# Fitting a nanobody to an SCP domain-containing protein

The surface this nanobody covers combines a helix, neighbouring strands and the loops around them, with exposed leucines set among polar and acidic groups. It belongs to an SCP domain-containing protein from Hyphomicrobiales. All structures and outcomes here come from computer prediction, so real binding may differ.

Target sequence: MTPRVDRRFAILLPLALIAGCASPRRRSFSGTPVLRPVDAKAAAAAISSYRRRSGLGAVRPDQILTTAAEQQARAVAAAGDLSHGDFAGRMERLGQDAAWENLALGPTTIAGVIQLWRESPGHDRNLLMRDATRIGIARVDAEAPYWALVLAR

Starting nanobody: QVQLVESGGGLVQPGGSLRLSCAASGIDFIPLAMGWYRQAPGKQRELVARSLLYDGTEYADSVKGRFTISRDNDKSTVYLQMNSLKPEDTAVYYCNIIGRSRDTDPQFMSWGQGTQVTVSS

Here is the predicted structure of the unmutated complex.
């Protein structure tokens, strides 16, 4: 059984790989990114409430997925770039046969980050994956909050 | 690419006021967050105020009641009204914008060049 991974986000970053011109300058963040607590039960409840309106099952927090989300939030915060990287490889190493990932920058609340994902069609599709039953969510603060959400079967 | 033009910095006496502006230009985008950070010599850059599309506004504790952020989405411009200025407000102030194109493209972040605010003691 091959893991199912949403490849749309990995394909959407060709610009950074091919550009031979001057890359956009990023202002350096002079502090260390800081993991911030996220109420995983509240996040799961909010996502489950949204899913229920579409006739979908609830999701619940999962510690393996939470650790994965923390690692990814740290990685994107350190890079200053919302790249999924090798998401499929990460999920395969964690034994997840179907998983999806949303990333965001800027929101300061669970409600705000969920609303931002709902207003983006690709991210919204991941929130509404019929097979998803578990989530992990994390926030790492650098120049602004970086968020990672992992959903899995 | 979004370009940011900051204005309104300068020298002011304690108790005075300044209004910072930051106008974004270039491509069209949805302004998800617009805000101001500052960095004093020898200190880390810190958030001063931020206006979020879905989360309202956020202020550093040290500026609450004295500073007001506002935004004009039609002009893609963010303002910081700074009242009751104190010497500890002396810093370079940076505009910051987080945006998304109208499609499902990834979010981007842009910074201004910074504008000096000096409050004489």

Residues are numbered sequentially along each chain, not by an antibody scheme. Substitutions are always in the binder, and each mutant is built on and compared with the current lead, initially the starting nanobody.

## CDR2 and CDR3 across the target's face

The first mutant is R100N/P106V, in CDR3. Binder R100 grazes target L116, E119 and S120, while P106 has no lasting contact. Does this leave the target bound more firmly? No, far less firmly, by prediction. No reliable bound arrangement emerges. Asparagine may lack the reach and charge that suit arginine to this acidic spot, but the valine could also be responsible.

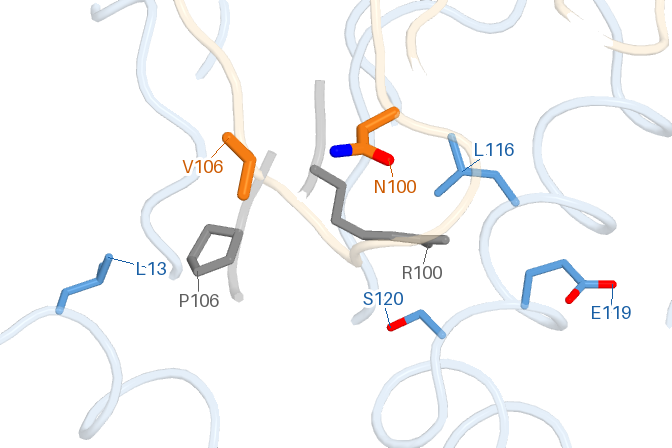
R100N/P106V near target L116, E119 and S120, with old side chains gray, new ones orange and target residues blue. Only one of the repeated predictions is pictured each time, with dashes for its possible hydrogen bonds; the description keeps to bonds found in a majority of the models.

In R50K/L52I/R100N, binder R50 starts out brushing target T108 and E143 to P145, L52 rests against T108, and R100 skims the helix. What's the likely effect? Likely a large loss in binding. The complex cannot be placed with confidence. R100N recurs, which casts suspicion on it without clearing the two conservative CDR2 changes.

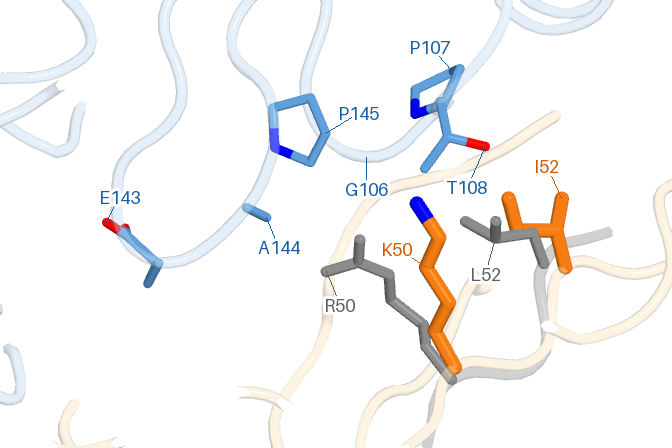
R50K/L52I beside target T108, E143, A144 and P145.

Next comes D55E/E58R/R100K. Binder D55 hydrogen-bonds to target T109 and the backbone of T108, E58 lies at the edge of T108, and R100 again lightly meets the helix. Is binding preserved, improved or reduced? Sharply reduced, the prediction says. With no dependable docking, the cause is unclear, though keeping a positive charge at binder position 100 is not enough in this combination.

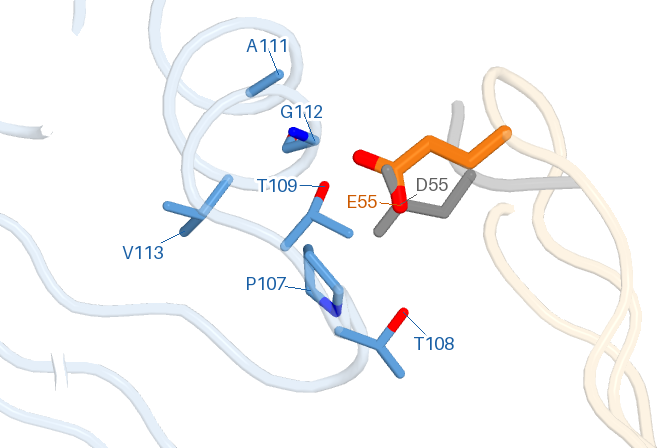
D55E beside target P107, T108 and T109.

Q107Y replaces a binder glutamine that lies against target L82, A104 and L105 and hydrogen-bonds to the L105 backbone. Is this an improvement or a regression? A large predicted regression. No convincing complex forms, and here a single substitution is responsible. A rigid ring probably fits poorly where a slender amide can both nestle between leucines and reach the backbone.

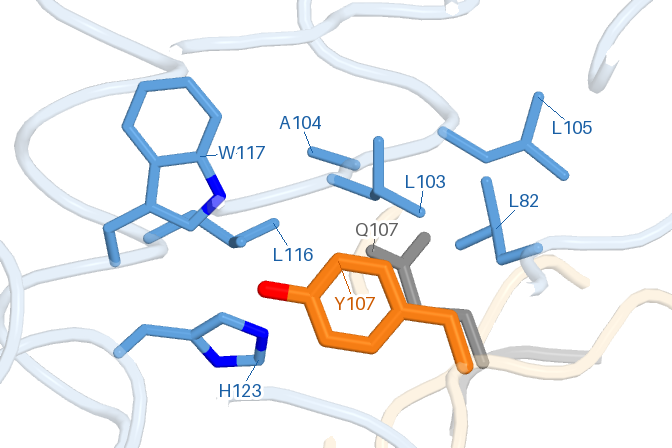
Q107Y among target L82, A104 and L105.

D55K/I98A alters the binder aspartate bonded to target T108 and T109, and the isoleucine touching target L105. Is this mutant a weaker or stronger partner? Much weaker, the computation suggests. Its placement is uncertain. Lysine cannot accept hydrogen bonds as aspartate does, and alanine offers the leucine little surface, so either could be costly.

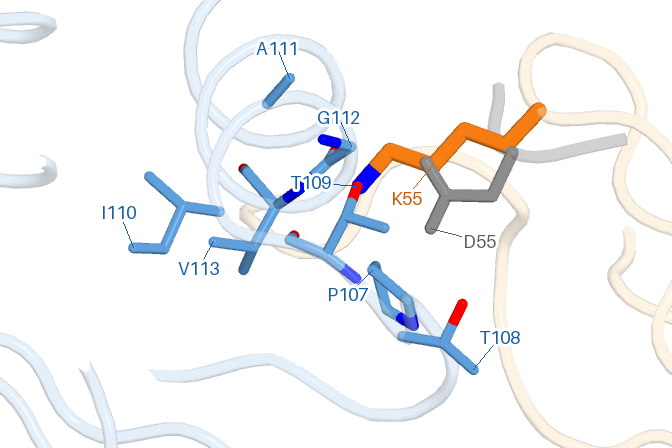
D55K beside target T108, T109 and G112.

In L52V/T104S/M109N, binder L52 begins against target T108, M109 against L105 and E143, and T104 without a stable partner. Is the target now held more firmly? No, it is expected to be held far less firmly. The prediction settles on no trustworthy arrangement. Shortening the leucine and making the methionine polar plausibly removes useful nonpolar contact, though the effects cannot be separated.

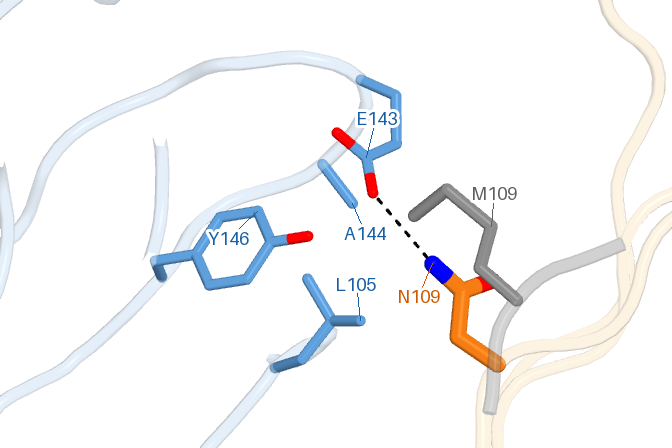
M109N near target L105, E143 and A144.

## The edges of the interface

P106T changes only the CDR3 proline, which makes no persistent contact with the target. What is likely to follow? Likely a gain in binding. The threonine finds no regular partner either, but the nanobody shifts and its Y54 meets target G112. Releasing proline's backbone constraint may help the loop settle. This mutant becomes the current lead.

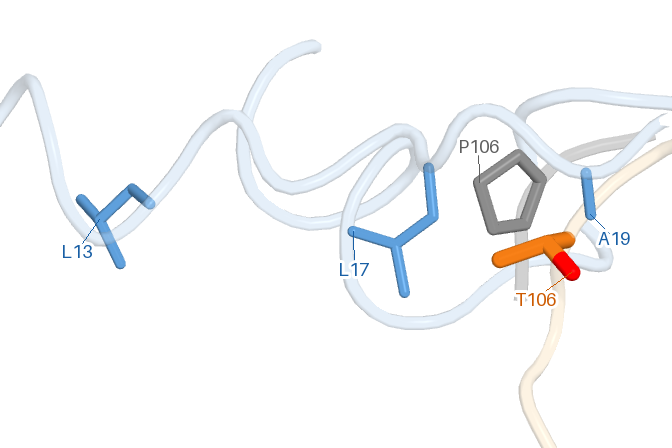
P106T with target L13, L17 and A19.

F29Y/T104N pairs a CDR1 phenylalanine that has no consistent contact with a CDR3 threonine that just brushes target L17. Is binding preserved, improved or reduced? Improved, as modelled, and both substitutions carry forward. Binder Y29 stays uninvolved, while N104 meets target S120. The nanobody shifts again, bringing its Q107 against target L116 and M109 against A144, but giving up the Y54 contact with G112 and R100's hydrogen bonds to the helix backbone. An amide beside a serine is a plausible match, though neither substitution is tested alone.

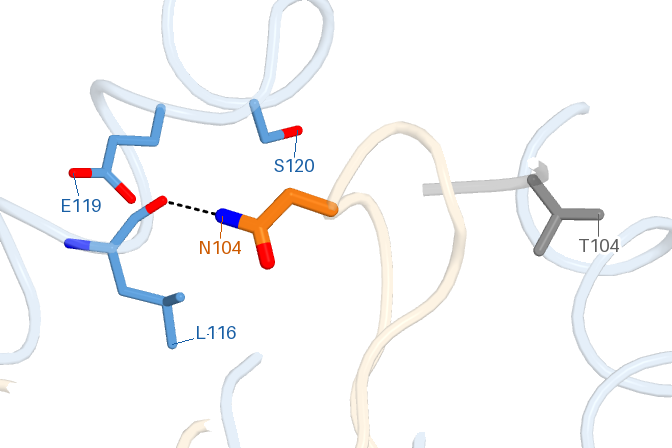
T104N near target L116, E119 and S120.

## Around the target's threonine loop and helix

L32I/D55E reshapes the binder leucine touching target L116 and lengthens the aspartate bonded to T108 and T109. Improvement or regression? A predicted improvement, and the new current lead. Binder I32 keeps target L116 and adds G106. E55 reaches P107 and bonds to the backbone of both threonines, and Y54 regains G112. The threonine loop seems to accept either acid, so D55E may not have caused the earlier triple mutant's loss.

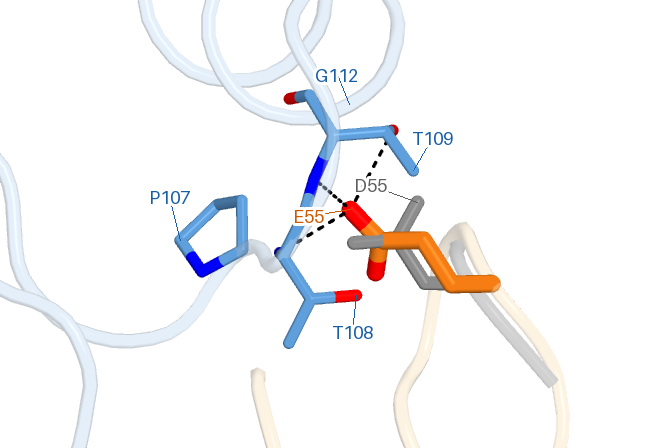
D55E beside target P107, T108 and T109.

In G56P/D105G, the binder glycine has no sustained contact, while the aspartate hydrogen-bonds to target S120. Does this make a weaker or stronger partner? A much weaker one, it appears from the prediction. Neither new residue engages the target, and the nanobody shifts. Despite some new contacts, binder I32, L52 and Y54 lose target G106, T108 and G112, respectively. Stiffening one loop while unfastening another may disturb the fit.

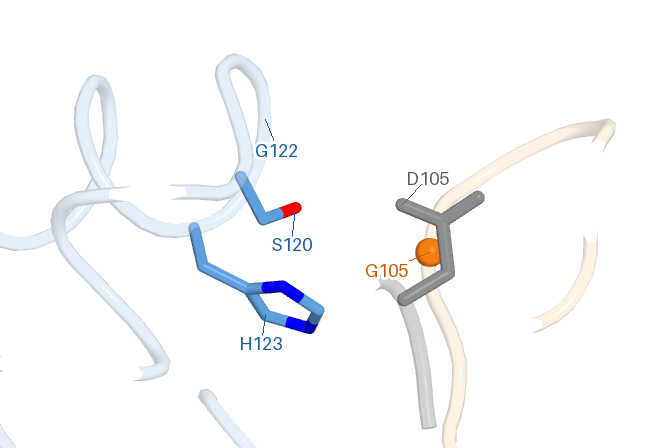
D105G near target S120, G122 and H123.

D105G by itself removes the same binder aspartate that bonds to target S120. Is the grip any firmer than the current lead's? No, it is predicted to be less firm, though the drop is smaller than with G56P included. The glycine only grazes S120, and binder M109 trades target A144 for L105. The lost hydrogen bond, or a floppier CDR3, probably explains the cost.

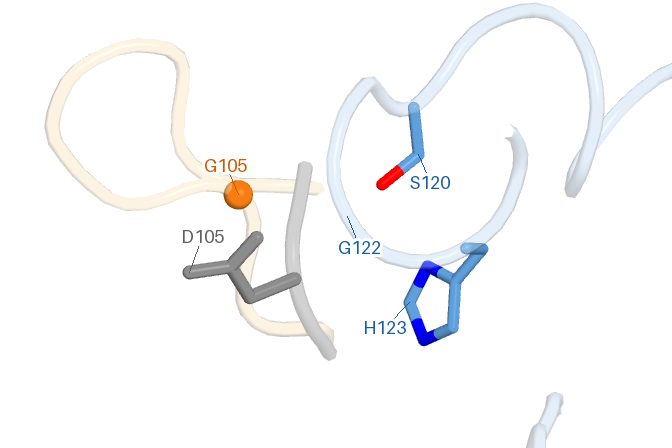
D105G alongside target S120, G122 and H123.

L53R/E55D/G56P rewrites CDR2. Binder L53 and G56 have no regular partners, while E55 holds target P107 to T109. What's the likely effect? Likely a gain in binding, and all three substitutions enter the current lead. Binder R53 forms a salt bridge with target E119, D55 keeps hold of the threonine loop, and R100 again bonds to the L116 and E119 backbone, although contacts with target G106 fade. The new charge pair is an attractive but unisolated explanation. P56, still without contact, is apparently tolerated in this setting.

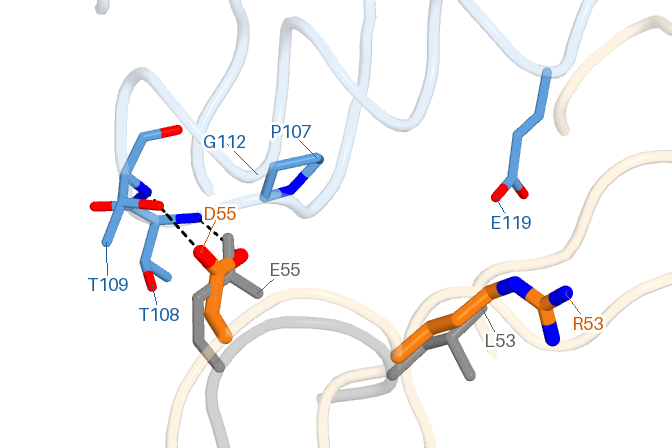
L53R/E55D with target E119 and P107 to T109.

## Beside the target's leucines

L52F/Q107D enlarges the binder leucine on target T108 and replaces the glutamine that touches L82 and L105 and bonds to the L105 backbone. Is binding preserved, improved or reduced? Greatly reduced, by prediction. Binder F52 meets target G106 and P107 instead of T108. D107 keeps L82 and the backbone bond but no longer nestles against L105. A charge between leucines may be unwelcome, or the ring may displace CDR2, since binder Y54 and D55 also lose contacts.

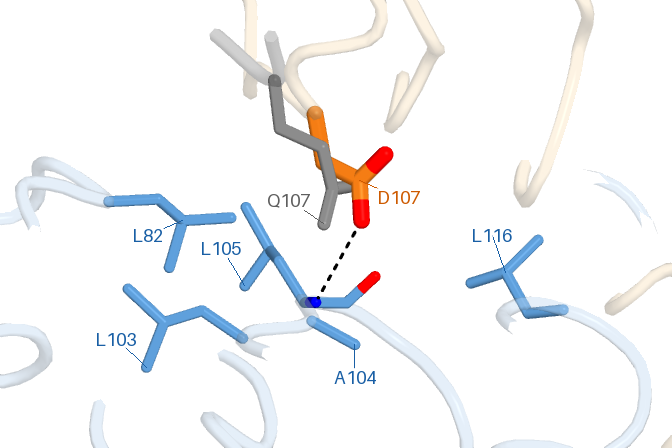
Q107D among target L82, A104 and L105.

In Y54I/I98V, the binder tyrosine spans target G112, Q115, L116 and E119, hydrogen-bonding to the last, and the isoleucine touches L105. Is this an improvement or a regression? A steep regression in predicted binding. Binder V98 still reaches target L105, but I54 covers only G112 and Q115. The nanobody shifts and R100 loses its backbone bonds. Reduced coverage of the helix is the likelier cause, though the valine may contribute.

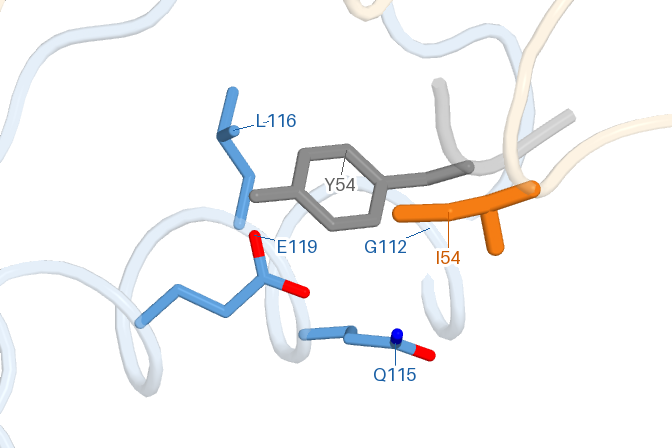
Y54I against target G112, Q115, L116 and E119.

Y54F/T106D removes the hydroxyl from that same helix-spanning tyrosine and adds a charge at a binder position with no stable contact. Is it a weaker or stronger partner? Apparently neither, as computed, so the current lead stays. Binder F54 covers the same stretch of helix without the hydrogen bond to target E119, and D106 remains unengaged. The ring seems to matter more than its hydroxyl, unless the two changes offset each other.

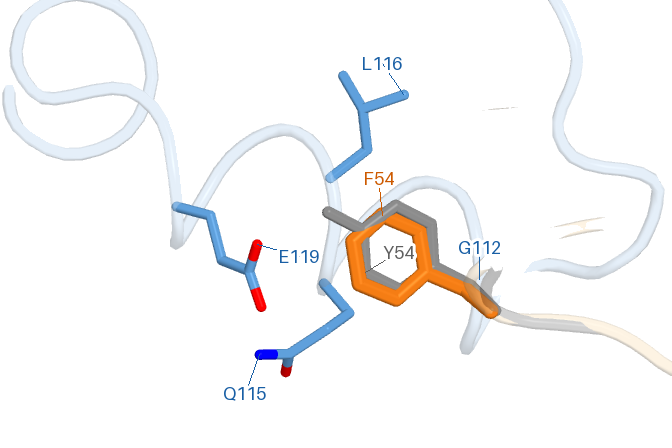
Y54F against target G112, Q115, L116 and E119.

## The whole interface

The best design carries F29Y/L32I/L53R/G56P/T104N/P106T, with binder position 55 back at aspartate. It is predicted to bind far better than the starting nanobody, through a confidently modelled interface.

Final nanobody: QVQLVESGGGLVQPGGSLRLSCAASGIDYIPIAMGWYRQAPGKQRELVARSLRYDPTEYADSVKGRFTISRDNDKSTVYLQMNSLKPEDTAVYYCNIIGRSRDNDTQFMSWGQGTQVTVSS

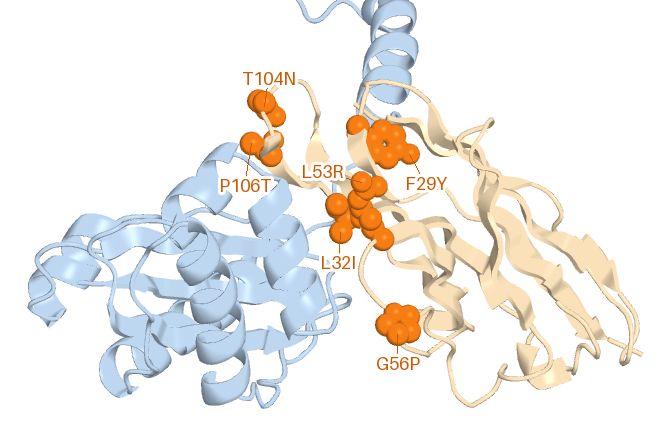
The final complex, with the target pale blue, the binder pale orange and side chains that differ from the start as orange spheres.

Along the target's helix, the predictions favor an aromatic ring at binder position 54, a nonpolar residue at 32 against L116, arginines at 53 and 100 near E119, and aspartate at 105 bonding to S120. At the target's threonine loop, they favor an acid at binder position 55 and leucine at 52. Target L105 is best served by the binder's slender Q107 and nonpolar I98 and M109. Target E143 is held by binder Y37, R45, R50 and W111, of which only R50 is ever varied.

The predictions argue against tyrosine at binder position 107 and glycine at 105, and prefer threonine to proline at 106. Less certainly, because these come with other substitutions, they discourage aspartate at 107, lysine at 55, isoleucine at 54, replacing L52 or R100, and shrinking I98 or M109.